Side-chain replacements in a minibinder against a Phascolarctobacterium helix-turn-helix protein

The target was a DNA-binding helix-turn-helix protein from Phascolarctobacterium, possibly a single domain of it.

Target sequence: MYNILSEKELYIMELKTFINSYRTEHNLTMEQFAKSASLSKGYISMLEKGYNPQTGKKIIPSISALNNIAIATGTDLDHLLKIIDDIEVSLDSPAQDLIISNPQEAQLIIGYRNLTTANQKELLAYLDMKLNMQTK

The site combined a helical surface, bearing Ile63, Ser64, Asn67, Leu77, Asp78, Leu81 and Lys82, with a loop running from Asp85 to Asp92. In that loop, the acidic Asp85, Asp86 and Glu88 preceded the nonpolar Val89 and Leu91. All structures and binding effects described here were inferred by computation, and none was observed experimentally.

Starting binder, 69 residues: MRRLSPRERRRLRVVVAYYAFKRGISGESRERVAETLERIYRRFRRRGIDIERLSISELIELVREAFRD

Modelled complex:
């Protein structure tokens, strides 16, 4: 298991190295890791290469994809960002990065869309409160 | 006031994405968060904080403290 919290001297590394090292250490295929992170195998492959082979351009993950990867590797987003500190992130690619396969997540989205604007605001405020409690 | 360097812009983008994600904010709301973070970054610059030298975690923590007003 990769030791991410042992000391102040936590290492800065590239995202592709972090993913590959985790998979190798746990004997996971790209497909197995992608499934655990709720991301596509092709996306994981591109992240490990560092570029999209169809376009030749650097692959820039979204923050939601990074969060999924952090959870899949047994950590959280805050700790992952310590490790891969010099990363670029995309602000505008939620659909490609986020796979909603959990029925409860789908129910949440459907429910949100059916709420009044006032109730949507209240739901988001409650969610924000819970998220803040988790990071304290 | 000088424009942000490419590295400063990249790091601000990560911080904005982080806070927008933690708050579940859509694209328009992300612009509002970005405006707030830009004001905070300007305060950091006036204090002599070197945005390019701090880790993303350190920047996130500094911004979190500023939101506690």
């Amino acid at each position: 298991m990769y030791n991410i919290l042992s000391e102040k001297e936590l290492y800065i590394m590239e995202l592709k190295t972090f993913i590959n090292s985790y998979r190798t250490e746990h004997n996971l295929t790209m497909e197995q890791f992608a499934k655990s992170a709720s991301l596509s195998k092709g996306y994981i492959s591109m992240l490990e290469k560092g570029y999209n082979p169809q376009t030749g351009k650097k692959i820039i993950p979204s923050i939601s994809a990074l969060n999924n990867i952090a959870i899949a590797t047994g950590t959280d987003l805050d700790h992952l960002l310590k490790i891969i500190d010099d990363i670029e992130v995309s602000l505008d690619s939620p659909a490609q990065d986020l796979i909603i396969s959990n029925p409860q997540e789908a129910q949440l989205i459907i429910g949100y869309r059916n709420l009044t604007t006032a109730n949507q605001k209240e739901l988001l405020a409650y969610l924000d409160m819970k998220l803040n409690m988790q990071t304290k | 006031m000088r424009r942000l360097s490419p590295r400063e812009r990249r790091r601000l983008r990560v911080v904005v994405a982080y806070y927008a994600f933690k708050r579940g904010i859509s694209g328009e709301s992300r612009e509002r968060v970005a405006e707030t973070l830009e004001r905070i970054y300007r305060r950091f610059r006036r204090r002599g904080i070197d945005i390019e030298r701090l880790s993303i975690s350190e920047l996130i923590e500094l911004v979190r403290e500023a939101f506690r007003d």

The binder's first helix supplied most of the initial interface. Its Arg10 and Arg11 faced the acidic part of the target loop, Arg13 and Val14 lay on the nonpolar part, and Ala17, Tyr18 and Phe21 met the helical surface. Binder Arg30 in the second helix and Ile56 and Ser57 in the third added further contacts. Each variant was built from and compared with the template, meaning the best design up to that point.

1. A17S/I56E ranked far worse, and no reliable complex was modelled. In the template, binder Ala17 had rested against target Ile63, while Ile56 lay on target Asp85 and hydrogen-bonded to it through the backbone. Serine brought a hydroxyl to a nonpolar contact, and glutamate put a negative charge beside an aspartate. Either could have been costly, and neither was kept.

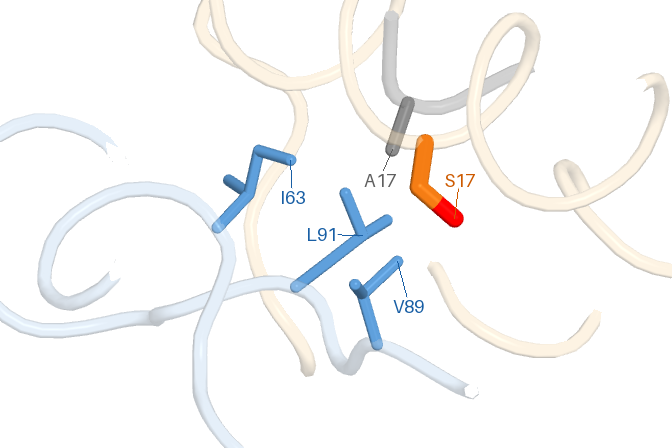
A17S near target Ile63, Val89 and Leu91, with the old side chain in gray, the new one in orange and target residues in blue. In every panel, a dashed line is a polar contact in that particular model; the text follows the consensus of the predictions, so the two can differ.

2. V14E/F21M was strongly disfavored by the calculation, which found no dependable binding arrangement. Binder Val14 had touched target Val89, and Phe21 had spread over target Ile63, Ser64, Asn67 and Leu77. Both replacements were in the first helix. A carboxylate against valine, close to an acidic stretch, was a plausible liability, but its effect could not be separated from that of trading a rigid ring for flexible methionine.

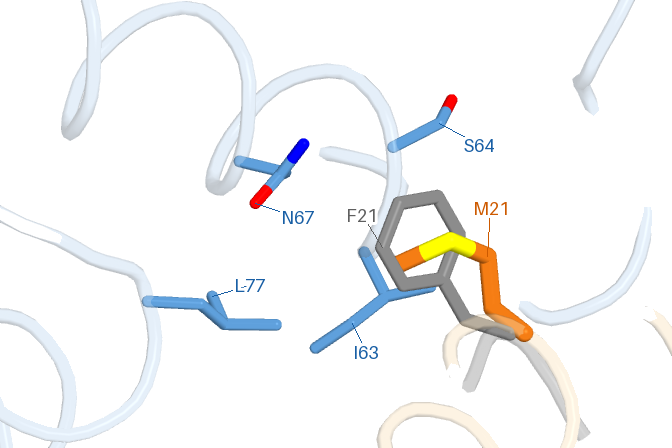
F21M, overlaid on the template's pose, with target Ile63, Ser64, Asn67 and Leu77.

3. S55T left predicted binding essentially unchanged. Binder Ser55, in a loop, had only grazed target Asp85, and threonine made no lasting contact. The neighboring Ile56 picked up packing against target Leu81, without evident benefit. The starting design remained the template.

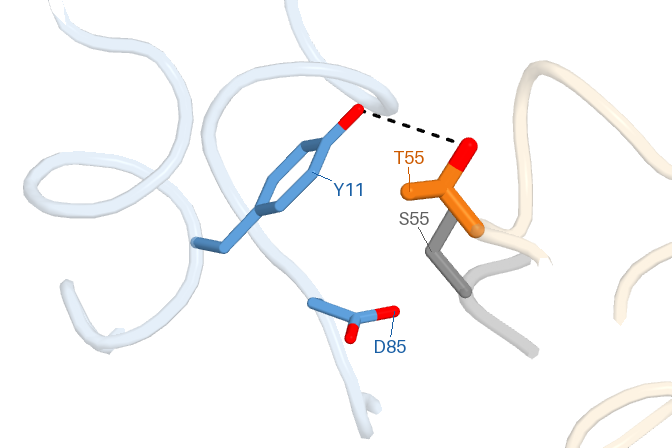
S55T with target Tyr11 and Asp85.

4. R10K/R11Y ranked worse and gave no trustworthy pose. Binder Arg10 had formed a salt bridge with target Asp86 and leaned on Glu88, while Arg11 had paired with Asp85. Lysine preserved the charge at position 10, though with a shorter reach and fewer hydrogen-bond donors. Tyrosine removed the charge at position 11. A poorer match to the acidic loop was a reasonable explanation.

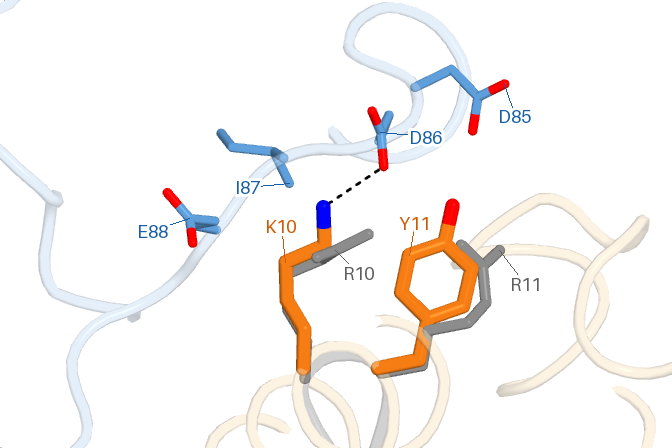
R10K/R11Y beside target Asp85, Asp86, Ile87 and Glu88.

5. With R10D/A17R/K22E, predicted binding was greatly reduced, and the binder could not be placed with confidence. Two of these first-helix replacements reversed a charge near a target carboxylate: Arg10 had been paired with Asp86, and Lys22 had been at the margin of Asp78 and Thr135. The third put a long, charged side chain where binder Ala17 had fitted against target Ile63. Repulsion and crowding may both have contributed.

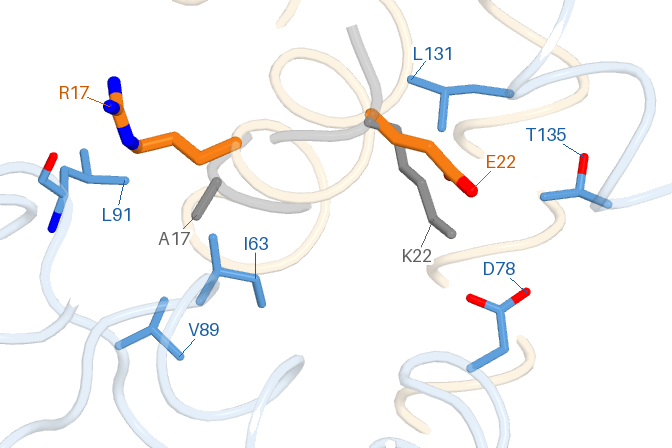
A17R/K22E, overlaid on the template's pose, with target Ile63, Asp78, Val89, Leu91, Leu131 and Thr135.

6. Y19F ranked better and became the template. Position 19 was in the binder's first helix, but neither tyrosine nor phenylalanine held a steady contact with the target. Elsewhere, binder Arg30 lost its hydrogen bond to the backbone of target Leu91. The contacts did not explain the gain, although removing the hydroxyl might have suited the binder's own packing.

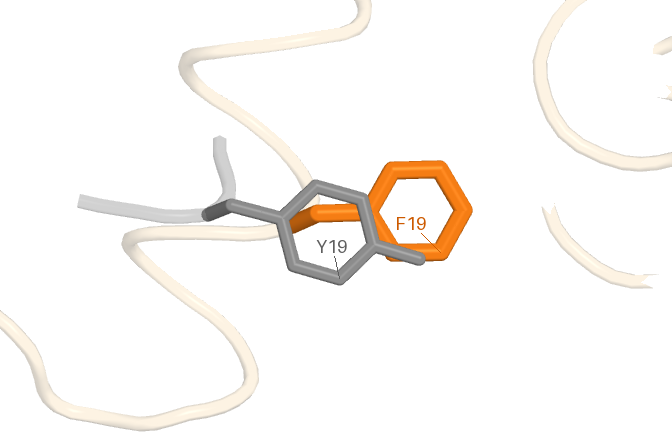
Y19F, with no target residue near enough to be drawn.

7. R11Y, on its own, was computed to be unfavorable. In this template, binder Arg11 bridged target Asp85 and Asp86, whereas tyrosine only brushed Asp86. The pose shifted, and the binder also lost the salt bridge from Arg7 to target Asp86 and the backbone hydrogen bond from Ile56 to target Asp85. This suggested that the positive charge at position 11 helped hold the binder in register with the loop, and that the same replacement had contributed to the outcome of variant 4.

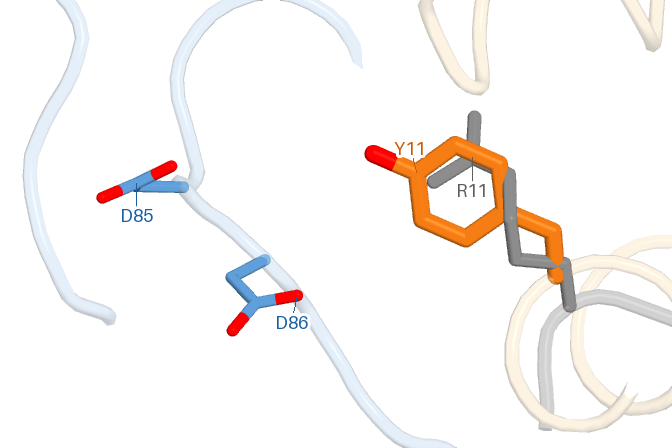
R11Y beside target Asp85 and Asp86.

8. R11M/Y18E/V33F ranked far below the template, with no credible complex. Methionine could not maintain the salt bridges of binder Arg11. Binder Tyr18 had packed against target Leu77, Asp78 and Leu81 and hydrogen-bonded to Asp78, so glutamate both removed a ring from the leucines and set like charges together. Phenylalanine added bulk in the second helix, where Val33 had just reached target Leu91. The individual costs were unresolved.

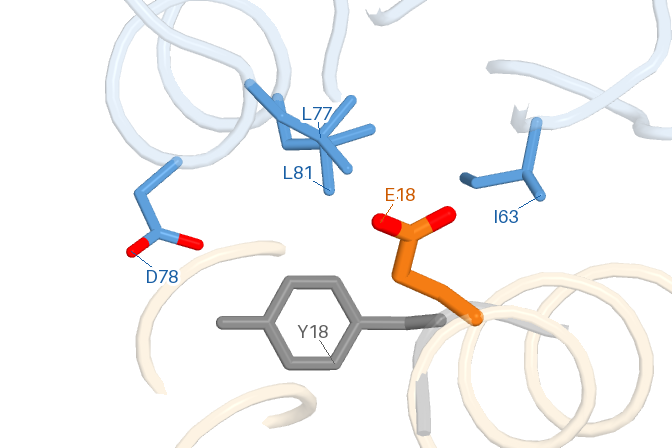
Y18E, overlaid on the template's pose, with target Ile63, Leu77, Asp78 and Leu81.

9. Y18V sharply reduced predicted binding. Valine touched target Ile63 and Leu77 but gave up the tyrosine's packing on Asp78 and Leu81, along with its hydrogen bond. A new salt bridge from binder Lys22 to target Asp78 did not compensate. Nonpolar character alone was apparently insufficient at position 18, where a short, branched side chain could not span the same surface.

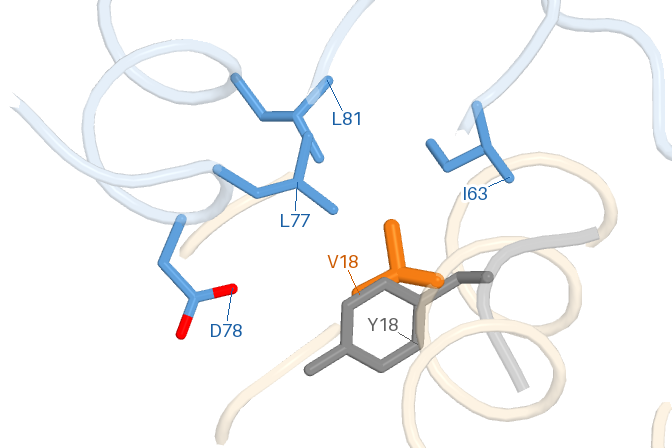
Y18V with target Ile63, Leu77, Asp78 and Leu81.

10. E38D ranked about level with the template and was not adopted. This second-helix position made no persistent target contact with either residue. Shortening the side chain while keeping its charge, away from the interface, had little computed consequence.

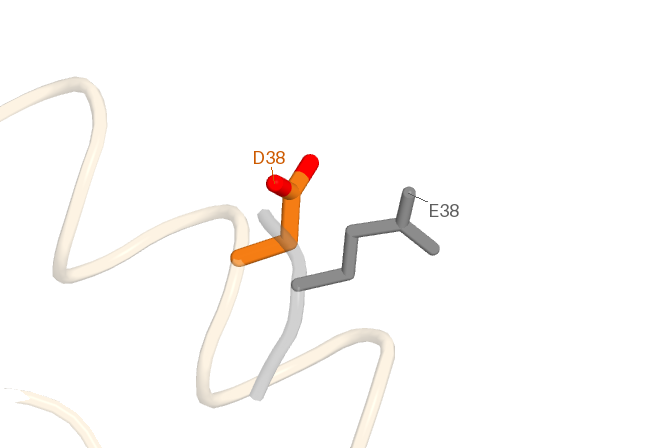
E38D, which had no target residue close enough to show.

11. L4P/S5T/I51V was favored by the calculation, and all three replacements were carried forward with Y19F. They lay in binder loops and had no steady contact with the target before or after. Proline restricts the backbone, and threonine and valine alter local packing, so an effect on the binder's own conformation was possible. The interface offered no explanation, and no single replacement could be credited.

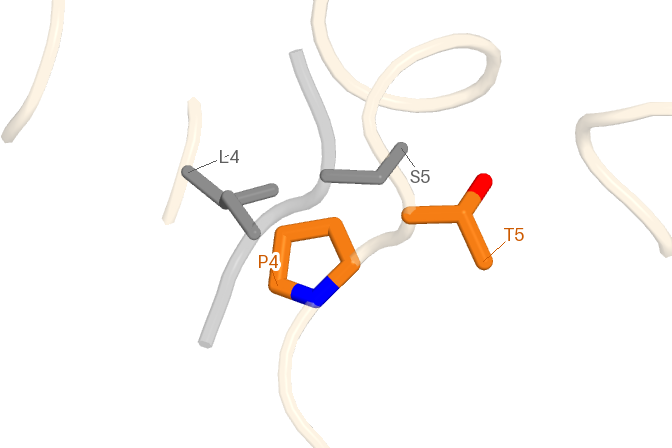
L4P/S5T, with no target residue within drawing range.

12. R10H/F21R ranked worse. Histidine stayed against target Glu88 and hydrogen-bonded to it, but the salt bridge from binder Arg10 to Asp86 was gone. At position 21, arginine still lay on target Ile63 and Leu77 but lacked the phenylalanine's contacts with Ser64 and Asn67. Placing a charge on those nonpolar residues may have been costly, although the change at position 10 could also have mattered.

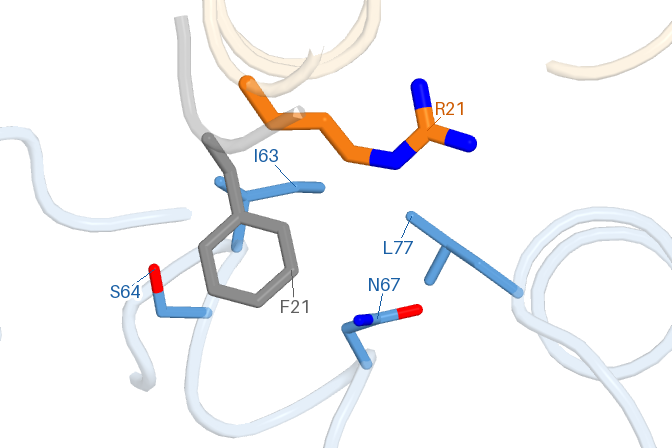
F21R with target Ile63, Ser64, Asn67 and Leu77.

13. R13Q/F21L improved predicted binding and gave the next template. Glutamine kept the packing of binder Arg13 on target Leu91 and added a hydrogen bond to the backbone of Val89. Leucine covered less than phenylalanine, retaining target Ile63 and Asn67, but kept the contact uncharged. Binder Val14 gained packing on target Glu88, while Arg10 lost its salt bridge to Asp86. An amide that could engage the loop's backbone was a plausible advantage, though the gain belonged to the pair.

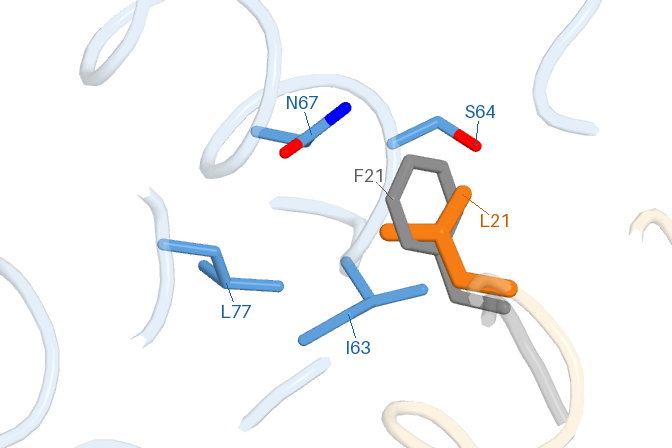
F21L with target Ile63, Ser64, Asn67 and Leu77.

14. V14F/A17G/V33T was computed to be highly unfavorable, leaving no well-defined complex. Binder Val14 had sat against target Glu88 and Val89, Ala17 against Ile63, and Val33 against Leu91. Phenylalanine may have overfilled the first position, glycine removed a methyl contact and could have loosened the helix, and threonine made the last contact more polar. Any of these could have upset the fit.

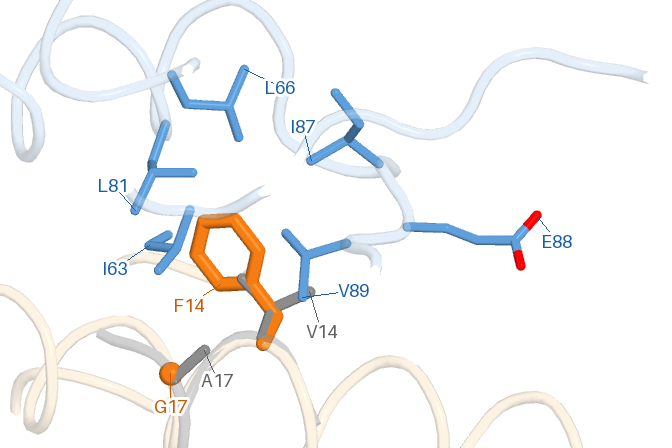
V14F/A17G, overlaid on the template's pose, with target Ile63, Leu66, Leu81, Ile87, Glu88 and Val89.

15. Predicted binding fell with Q13F/V14L/S57D. Phenylalanine lay on target Val89 and Ser90, losing both the glutamine's backbone hydrogen bond and its contact with Leu91. Leucine kept Val89 but exchanged Glu88 for Leu81. Aspartate, like binder Ser57, packed on target Lys82 without forming a salt bridge. Elsewhere, binder Arg11, Glu28 and Ile56 gained contacts with target Asp85, Leu91 and Leu81, respectively, while Arg30 lost a salt bridge it had acquired with Asp92. The added nonpolar bulk seemed not to repay the polar interactions lost.

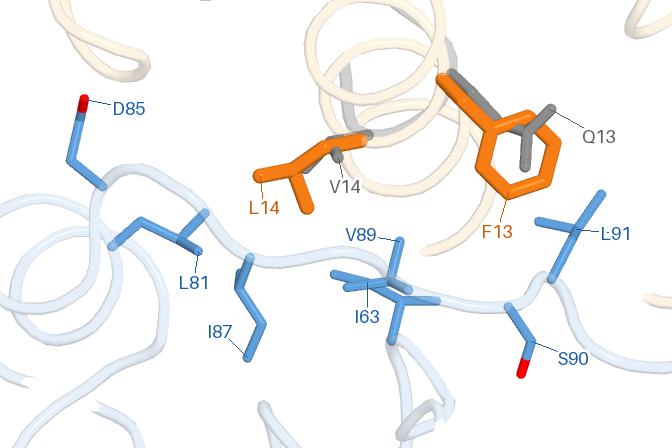
Q13F/V14L with target Ile63, Leu81, Asp85, Ile87, Val89, Ser90 and Leu91.

16. Y18W ranked much worse. Tryptophan still hydrogen-bonded to target Asp78 and touched Leu77, but no longer packed on Asp78 or Leu81. Binder Arg11 regained a salt bridge with target Asp85. An aromatic ring and a hydrogen-bond donor were thus not enough. As with valine, the Leu81 contact was lost, which pointed to the importance of shape at this position.

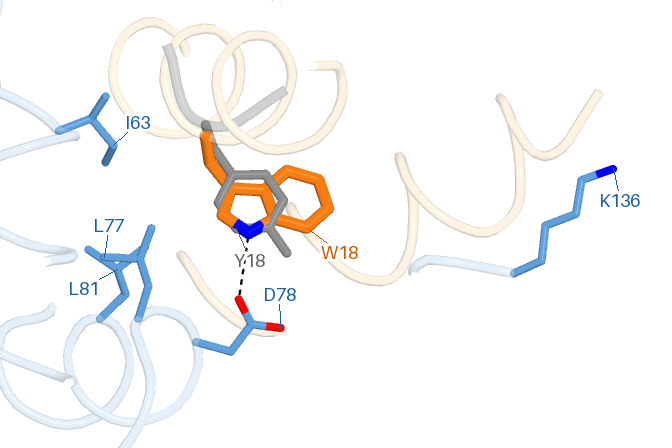
Y18W with target Ile63, Leu77, Asp78, Leu81 and Lys136.

17. The calculation disfavored Q13E/Y18F/R23K. Glutamate stayed on target Leu91 but, lacking the amide donor, lost the hydrogen bond to the Val89 backbone. Phenylalanine preserved all the packing of binder Tyr18 but could not hydrogen-bond to target Asp78. At the edge of the interface, binder Arg23 had grazed target Asp128 and Leu131, and lysine grazed only Asp128. The missing hydrogen bonds were the likeliest cause.

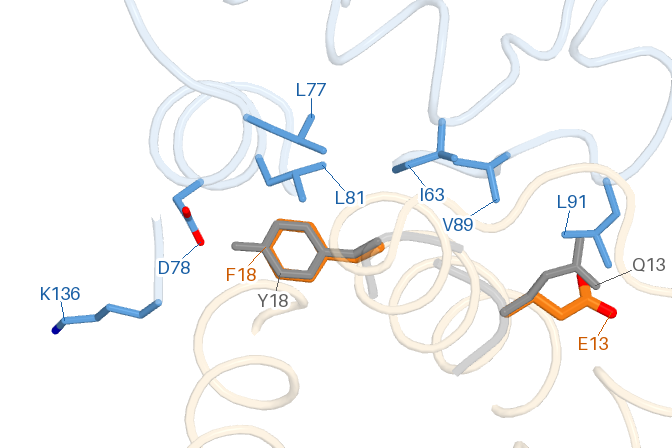
Q13E/Y18F with target Ile63, Leu77, Asp78, Leu81, Val89, Leu91 and Lys136.

18. Y18F/R30M/R64Y caused a large drop in predicted binding. Phenylalanine again kept the packing without the hydrogen bond to target Asp78. Binder Arg64, in the third helix, had formed a salt bridge with that same aspartate, which tyrosine scarcely reached. Methionine maintained the contact of binder Arg30 with target Leu91 but not its salt bridge to Asp92. Stripping Asp78 of both polar partners while also releasing Asp92 could account for the size of the drop.

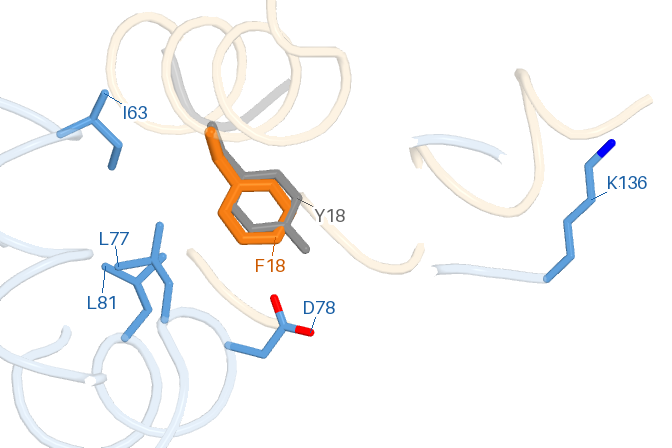
Y18F with target Ile63, Leu77, Asp78, Leu81 and Lys136.

The best design overall was variant 13, carrying L4P/S5T/R13Q/Y19F/F21L/I51V. It ranked far better than the starting binder, and its interface was predicted with confidence.

Final sequence: MRRPTPRERRRLQVVVAYFALKRGISGESRERVAETLERIYRRFRRRGIDVERLSISELIELVREAFRD

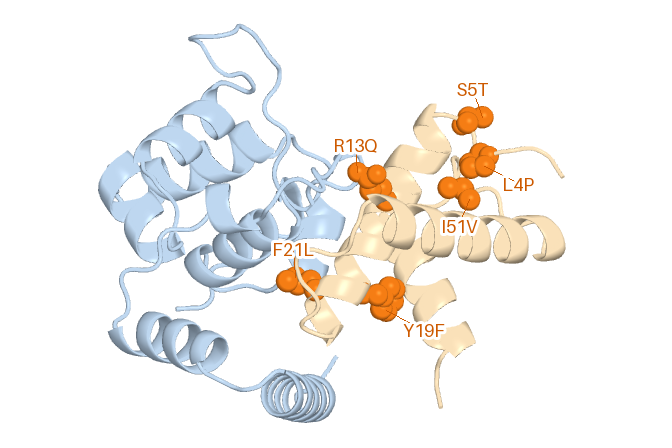
The final complex, with the target in pale blue, the binder in pale orange and side chains that differ from the start as orange spheres.

The predictions favored a first helix with closely fitting side chains on the target's nonpolar surface. Binder Tyr18 had the clearest support: it spanned target Leu77 and Leu81 while hydrogen-bonding to Asp78, and both valine and tryptophan ranked far worse. The favored design also had compact Val14 against target Val89, small Ala17 against Ile63, uncharged Leu21 against Ile63 and Asn67, and the amide of Gln13 bonded to the Val89 backbone. The evidence for these came from combined replacements and was less direct.

Around this core, the calculations favored positive partners for the target's aspartates: binder Arg7 and Arg11 for Asp86, Arg64 for Asp78, and Arg30 for Asp92. Only Arg11 was tested alone, and the salt bridge of Arg10 proved dispensable. Binder Val33 on target Leu91, the Ile56 backbone at Asp85 and Ser57 on Lys82 completed the interface. The predictions argued against acidic residues facing the target's carboxylates, charges on its nonpolar patch, added bulk at binder positions 14 and 17, and the loss of hydrogen-bond donors at positions 13 and 18.